A small helical protein has to hold on to a surface that offers little grease and carries charges of both signs, often close together. An oily side chain may find nothing to bury against, while a charged one may meet a partner or a rival only a short distance away. That is the problem posed by the target here, a bacterial (2Fe-2S)-binding protein, a kind of protein that uses cysteines to hold an iron-sulfur cluster. Every structure and every outcome below was computed with a structure prediction model; none was measured in the laboratory.

Target sequence: MPLLDVEGFGTIDADDGTRLVNAVRATGADIGHRCGGQAKCTTCRVTFSEGEPGPMTRAEYDKLAQTNALGDYRLACQIRVDRPMTVTPLMLAEEMGWDNPGPEPAADVEPEAQWHEREALASEE

Starting binder, a 67-residue minibinder: DSYLLRRLMSILEDEYEILRKIGDKKEARDELAGFYYKIIAKYGKELSNEEFDKFMKFYDDLYKRLQ

Folding the sequences together gives this model.
């Protein structure tokens, strides 16, 4: 079971392949997921100090490109915990003034659980 | 803006107008959030990224008015 360390919220043993946004929530962190995990809102922003995967889903890449955020942060709703990871959530509901972080994301990555090299995503027109 | 986006904004605003009359503002905010979440669960993937940003910002503005 890969270890997930969430800055400010502690460490959890995540079942292999667990959706990162849900593993972060399991630590008690109120990380945002205001679109329900569809890569439409970016409130599930995290930065990695350890274990950042290279590939991205199409949805993550397109959203980060649209907001000029490629290289700045990742979307926890588009990542599976399949290795030791250390992350920092950037948007917590209490700090943002939200009454809640959003609707519960599904257990599996949506809208499409397929990962591609960033270069391939960048070259597709 | 697309027809869908404008229609969803209209639907959300109509619900807001009902909810703003509730004296308990916490209850009104909770109801608006639940309604918004049902909308995005059903229609959110039919919005482009830019349209979703506009819809979410519209929701946030209505939500903040219920303070």
């Amino acid at each position: 079971m890969p270890l997930l360390d969430v800055e400010g919220f502690g460490t959890i043993d995540a079942d292999d392949g667990t959706r990162l946004v849900n593993a972060v929530r399991a630590t008690g962190a109120d990380i945002g997921h205001r679109c329900g995990g569809q890569a439409k809102c970016t409130t599930c922003r995290v930065t990695f100090s350890e274990g950042e995967p290279g590939p991205m889903t199409r949805a993550e890449y397109d959203k980060l490109a649209q907001t000029n955020a490629l290289g700045d942060y990742r979307l926890a709703c588009q990542i599976r915990v399949d290795r030791p990871m250390t992350v920092t959530p950037l948007m917590l509901a209490e700090e943002m003034g939200w009454d809640n972080p959003g609707p519960e994301p599904a257990a599996d990555v949506e809208p499409e659980a397929q990962w591609h090299e960033r270069e391939a995503l960048a070259s597709e027109e | 803006d697309s027809y869908l986006l404008r229609r969803l904004m209209s639907i959300l605003e109509d619900e807001y107008e009902i909810l703003r009359k509730i004296g308990d503002k916490k209850e009104a905010r909770d109801e608006l959030a639940g309604f918004y979440y049902k909308i995005i669960a059903k229609y959110g993937k039919e919005l482009s990224n830019e349209e979703f940003d506009k819809f979410m910002k519209f929701y946030d503005d209505l939500y903040k008015r219920l303070q």

The site was mostly loop. R34, C35, G36, Q38, A39, K40 and C41 formed one stretch, D99, N100, G102 and P103 another, and E110 lay further along the chain. D62, K63 and Q66 came from a helix. Positive charge sat at R34, K40 and K63, negative charge at D62, D99 and E110, and the least polar patches were small. The model could not place the starting binder on the target with confidence, so the first contacts were unknown. Each design below changed the working design, meaning the best one so far.

## Design 1: A41K

A41 sat in the binder's helix 2. The mutation replaced a small, neutral side chain with a long, positively charged one. What A41 touched, if anything, was unknown.

Scoring A41K suggested unchanged predicted binding to the target, so the working design stayed as it was. K41 had no reliable placement either, and the contacts could not explain the result.

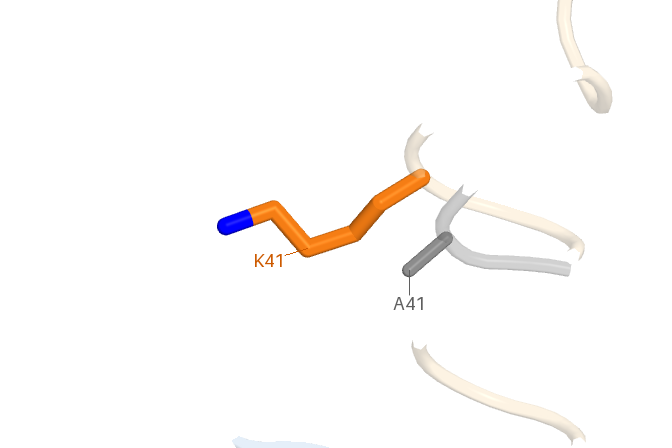
Close-up of A41K, with the old side chain in gray and the new one in orange; no target residue, which would be blue, is close enough to be drawn. Each close-up shows one of several predicted models, with close polar atoms joined by dashes; a bond that most other predictions lack is treated as absent in the text.

## Design 2: E50D

E50 was in helix 3. Changing it to D kept the negative charge but shortened the side chain. No trustworthy contacts were available for E50.

Bottom line on E50D: predicted binding was unaffected, and the mutation was not carried forward. The pose remained uncertain. Keeping the charge may be why so little changed, though this is only an inference.

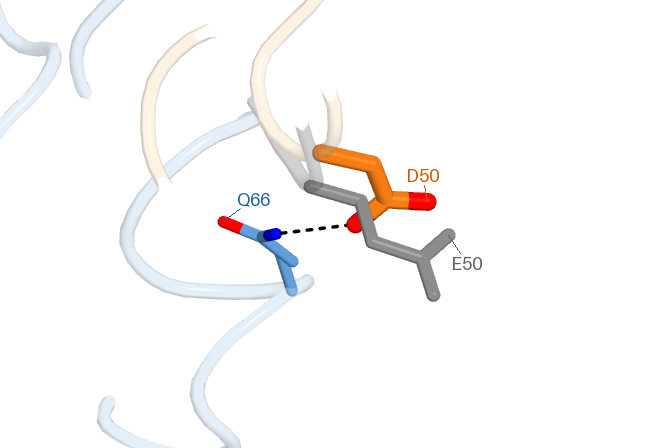
Close-up of E50D, with the target's Q66 drawn.

## Design 3: Y63K

Y63 lay near the end of helix 3. The mutation exchanged a large aromatic side chain for a flexible, positively charged one. The partners of Y63 were still unknown.

Tried Y63K; binding to the target held steady, per the model, and Y63 was kept. With no dependable pose for K63, there was nothing to show whether the new charge had found a partner.

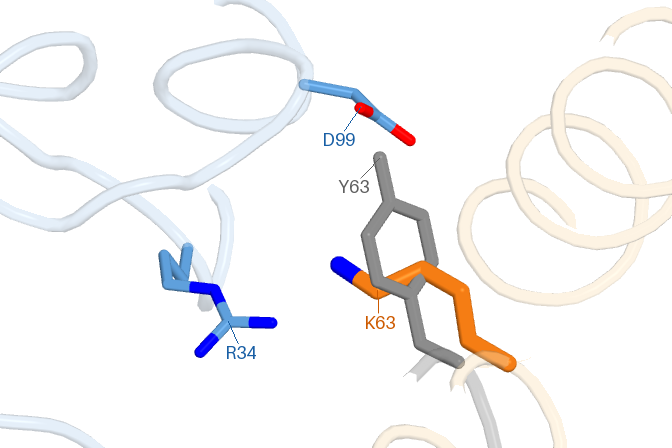
Close-up of Y63K, with the target's R34 and D99 drawn.

## Design 4: M56F

M56 was also in helix 3. Here a flexible, sulfur-containing side chain gave way to a rigid aromatic ring. Both are largely nonpolar, so the mutation mainly tested shape. The contacts of M56 had not yet been resolved.

Scoring M56F suggested poorer predicted binding to the target, and M56 stayed. The model did not settle on a pose, but the ring's rigidity may have suited the position less well.

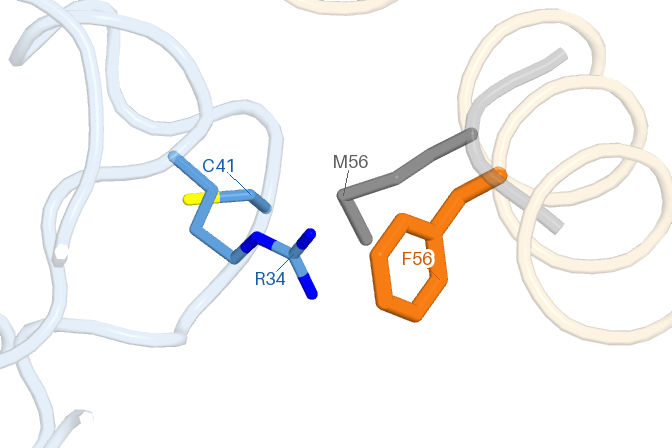
Close-up of M56F, with the target's R34 and C41 drawn.

## Design 5: D60S

D60, one helical turn beyond M56, carried a negative charge. S60 would be smaller, polar and neutral. As before, the working design gave no reliable contacts for the old residue.

Bottom line on D60S: poorer predicted binding, so D60 was retained. The new pose was uncertain too. Losing a negative charge could matter on a surface that includes R34, but no contact seen at this stage proved it.

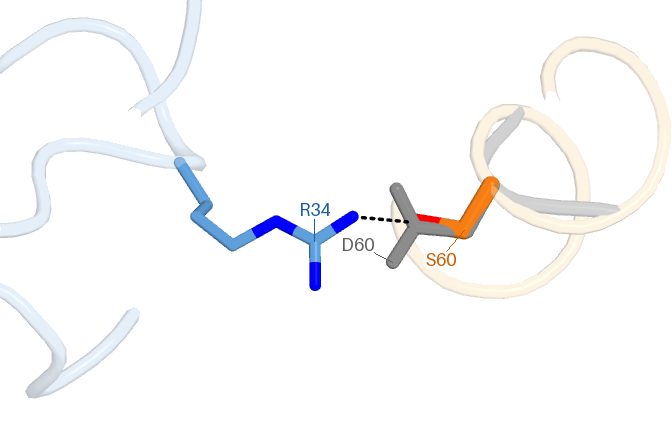
Close-up of D60S, with the old binder laid onto the new pose and the target's R34 drawn.

## Design 6: Y37N

Y37 was in helix 2. The mutation replaced a bulky aromatic residue with a compact, fully polar one. The contacts of Y37 were unknown.

Tried Y37N; binding to the target rose, per the model, and N37 entered the working design. The binder now had a confident pose, in which N37 hydrogen-bonded to the target's N100 and packed against G102 and P103. A small polar side chain probably suited this polar loop better than a large ring.

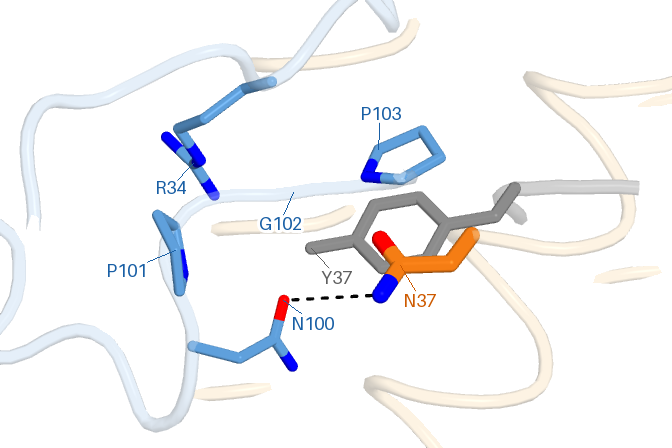
Close-up of Y37N, with the target's R34, N100, P101, G102 and P103 drawn.

## Design 7: I40V

I40, one turn after N37 in helix 2, packed against the target's C35 and P103. V40 would keep the nonpolar, branched character with slightly less bulk.

Scoring I40V suggested much better predicted binding to the target, and V40 was carried forward. It packed against the same two residues, C35 and P103. The contact list therefore did not account for so large a gain; a slightly easier fit is possible, but unproven.

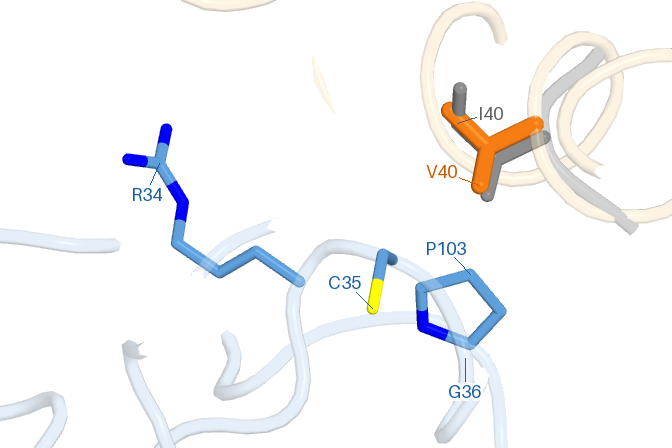
Close-up of I40V, with the target's R34, C35, G36 and P103 drawn.

## Design 8: A33Y

A33 sat one turn before N37 and made only slight contact with the target's D99 and N100. The mutation put a large aromatic residue in this narrow spot.

Bottom line on A33Y: much poorer predicted binding, so A33 stayed. The confident pose was lost, leaving no contacts to read for Y33. The likeliest reason is size, since the ring may have needed room that the close approach of helix 2 did not leave.

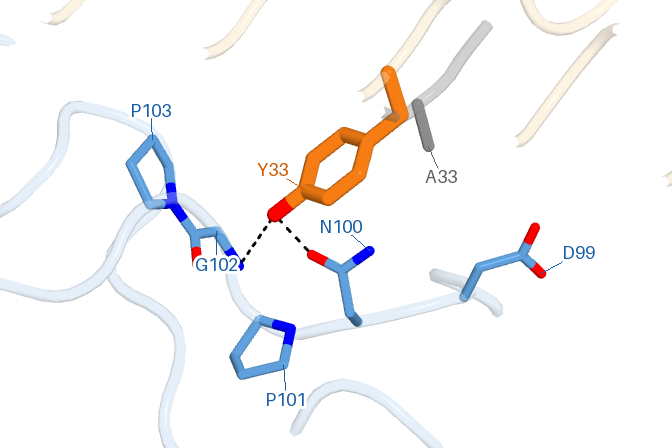
Close-up of A33Y, with the target's D99, N100, P101, G102 and P103 drawn.

## Design 9: M56E

With a pose in hand, M56 could be seen packing against the target's R34 and C41. Changing it to E offered R34 an opposite charge.

Tried M56E; binding to the target dropped, per the model, and M56 was kept. E56 did form a salt bridge with R34 and packed against it, but contact with C41 disappeared. Elsewhere, Y36 lost its hydrogen bond to the backbone of R34, and K45 lost its salt bridge with E110. The new charge pair probably did not repay those losses.

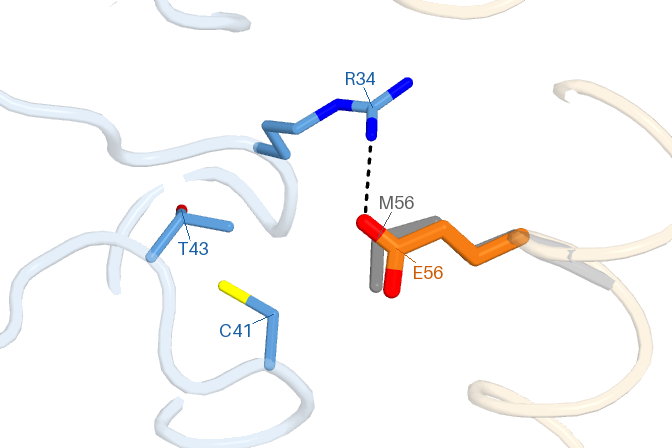
Close-up of M56E, with the target's R34, C41 and T43 drawn.

## Design 10: N37M

N37 still hydrogen-bonded to the target's N100 and packed against G102 and P103. M37 would be longer and nonpolar, with more surface for packing but no amide.

Scoring N37M suggested much poorer predicted binding to the target, so N37 remained. M37 packed against N100, G102 and P103, yet the hydrogen bond was gone. Extra packing apparently could not replace a polar partner for N100.

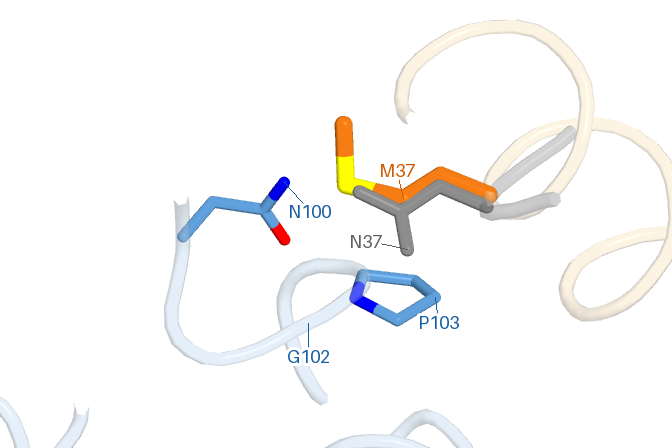
Close-up of N37M, with the target's N100, G102 and P103 drawn.

## Design 11: F52Y

F52, in helix 3, packed against the target's C35 and K40. The mutation kept the aromatic ring and added a single hydroxyl group.

Bottom line on F52Y: much poorer predicted binding, and F52 was retained. The model no longer placed the binder with confidence. The added polar group may have been costly in a nonpolar contact, although no new pose was available to confirm it.

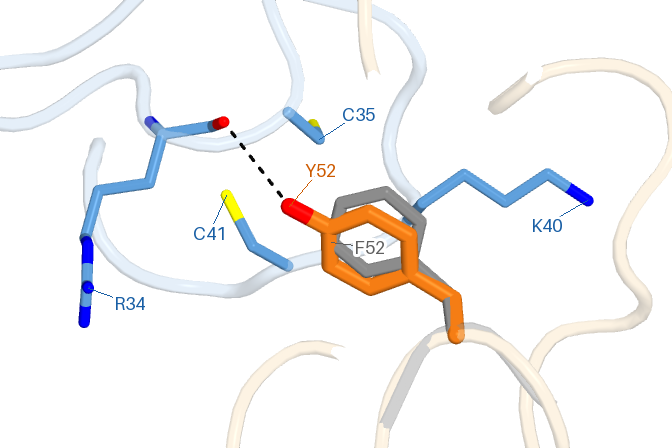
Close-up of F52Y, with the target's R34, C35, K40 and C41 drawn.

## Design 12: L47D

L47 occupied the loop between helices 2 and 3, where its backbone hydrogen-bonded to the target's K40. D47 would replace a nonpolar side chain with a negatively charged one.

Tried L47D; binding to the target dropped sharply, per the model, and L47 stayed. The confident pose vanished. The known contact does not explain this: it came from the backbone, and a negative charge near K40 might even have been expected to help.

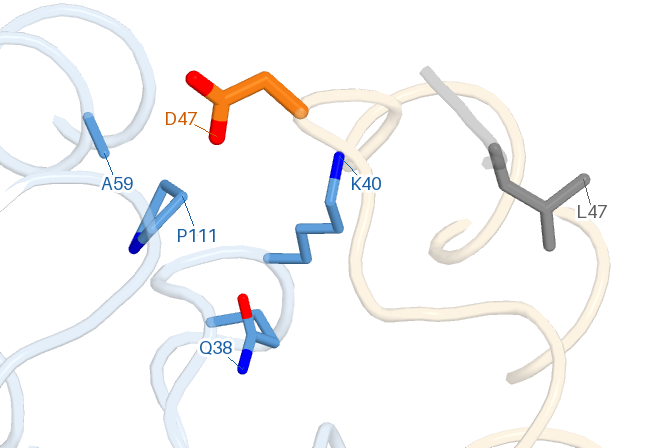
Close-up of L47D, with the variant laid onto the earlier design's pose and the target's Q38, K40, A59 and P111 drawn.

## Design 13: Y63I

Y63 could now be seen hydrogen-bonding to the target's D99 and packing against it. I63 would give up both the ring and the hydroxyl group for a smaller, nonpolar side chain.

Scoring Y63I suggested much better predicted binding to the target, and I63 joined the working design. I63 itself made only glancing contact with D99. Meanwhile, the binder's R29 gained a salt bridge with D99. That opposite-charge pair may have more than made up for the tyrosine's lost contacts.

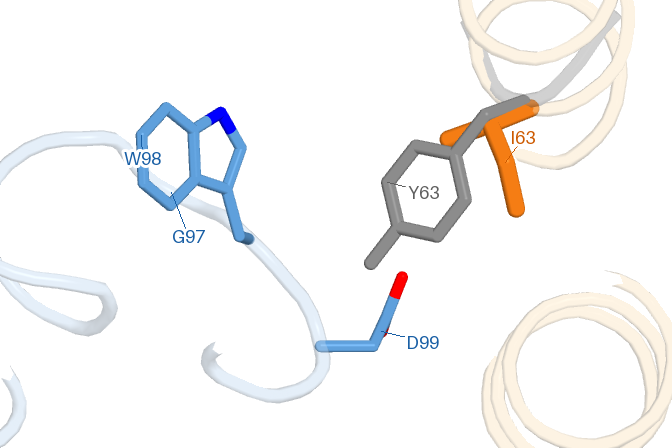
Close-up of Y63I, with the target's G97, W98 and D99 drawn.

## Design 14: D30I

D30, next to R29 in helix 2, lay close to the target's D99, two negative charges near each other. The mutation removed the binder's charge and put a nonpolar side chain in its place.

Bottom line on D30I: predicted binding was unaffected, so D30 stayed. I30 made no lasting contact with the target. Relief from the like charges may have been small, or offset by the lack of any new partner.

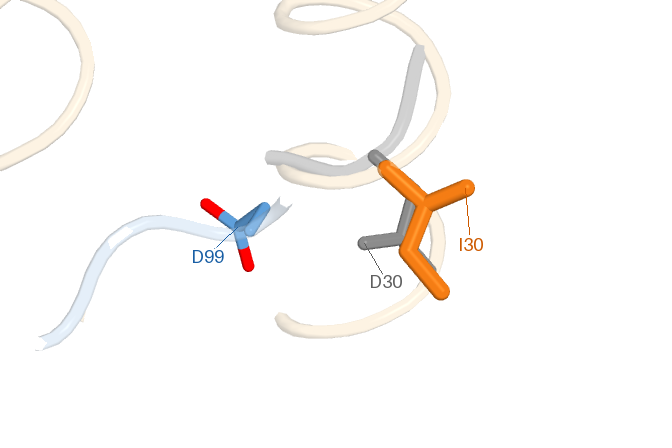
Close-up of D30I, with the target's D99 drawn.

## Design 15: M56Y

M56 again packed against the target's R34 and C41. Y56 would bring a rigid ring with a polar hydroxyl group.

Tried M56Y; binding to the target dropped sharply, per the model, and M56 was kept. The model lost its confident pose, so Y56 had no contacts to examine. As with F56, a stiff ring may have been a poor substitute for a flexible side chain.

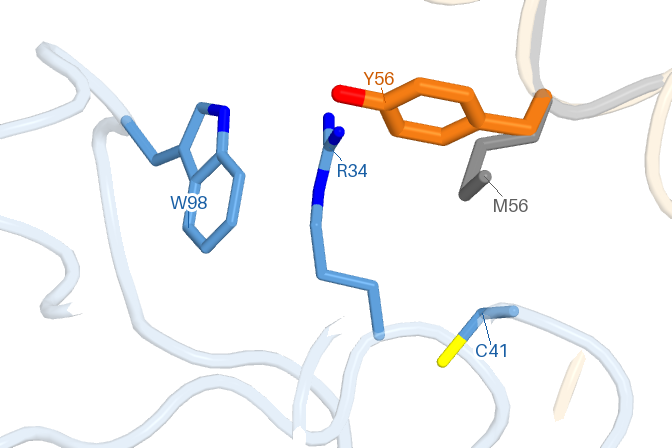
Close-up of M56Y, with the variant laid onto the earlier design's pose and the target's R34, C41 and W98 drawn.

## Design 16: A33I

A33 still made only slight contact with the target's D99 and N100. I33 would be larger and more nonpolar, though without a ring.

Scoring A33I suggested much poorer predicted binding to the target, so A33 stayed. I33 did pack against D99 and N100, so more contact did not mean a better design. Added bulk, set against a charged and a polar residue, was the probable problem.

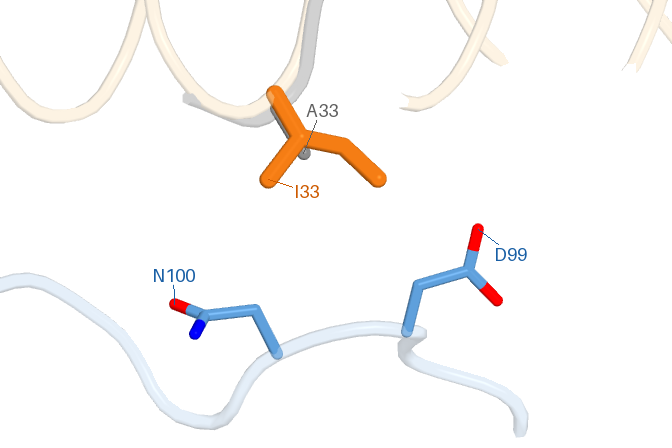
Close-up of A33I, with the target's D99 and N100 drawn.

## Design 17: K45F

K45, near the end of helix 2, packed against the target's Q38 and formed a salt bridge with E110. F45 would exchange that positive charge for an aromatic ring.

Bottom line on K45F: much poorer predicted binding, and K45 was retained. F45 made only marginal contact with K40, while both of K45's contacts were lost. The binder's N49 also stopped packing against K63. Losing the charge that paired with E110 is the simplest explanation.

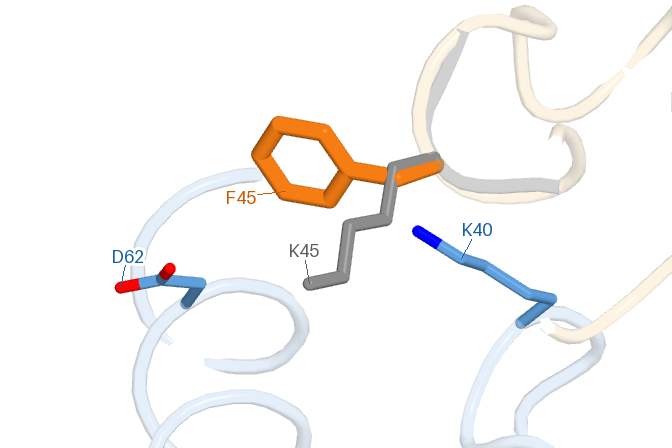
Close-up of K45F, with the old binder laid onto the new pose and the target's K40 and D62 drawn.

## The final design

The best design was the starting binder with Y37N, I40V and Y63I. It was predicted to bind much better than the start, with a confident interface.

Final binder sequence: DSYLLRRLMSILEDEYEILRKIGDKKEARDELAGFYNKIVAKYGKELSNEEFDKFMKFYDDLIKRLQ

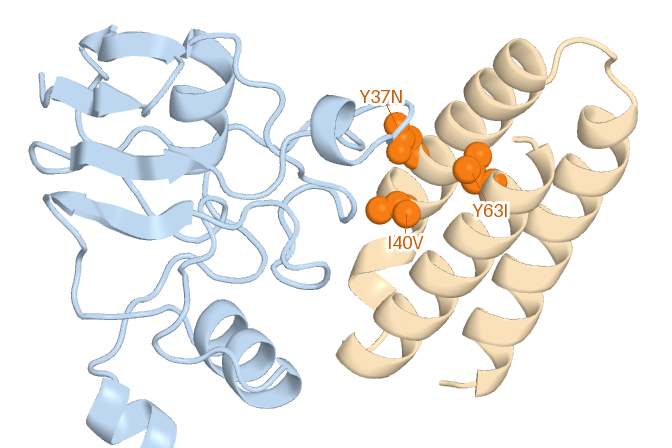
The whole final complex, with the target in pale blue, the binder in pale orange, and the side chains that differ from the start as orange spheres.

## What this target wants from a binder

The predictions favored two binder helices, each matched closely to its own part of the site. In helix 2, position 37 favored a compact polar residue: N37 reached N100, whereas Y and M ranked lower. Position 33 favored small A, since both larger residues did much worse. V40 served the small nonpolar patch at C35 and P103, and was strongly preferred to I for reasons the contacts did not show. K45 supplied a positive charge for E110, and R29 did the same for D99.

In helix 3, position 56 favored flexible, nonpolar M beside R34 and C41; F, E and Y all ranked lower. F52 suited C35 and K40 without an added hydroxyl group. D60 formed a salt bridge with R34 in the final model, which fits the earlier loss with S, although that test had no reliable pose. D53 paired with K63 and hydrogen-bonded to Q66, and Y36 hydrogen-bonded to the backbone of R34, but neither position was varied. At position 63, I was favored over Y, perhaps because R29 then engaged D99.

The predictions advise against bulk at position 33, a lost positive charge at 45, and a negative charge at 47, though the reason for the last is unclear. They also warn against judging a mutation by its own contacts alone: E56 gained a salt bridge and I33 gained packing, yet both designs fell behind, while I63 touched less than Y63 and moved ahead.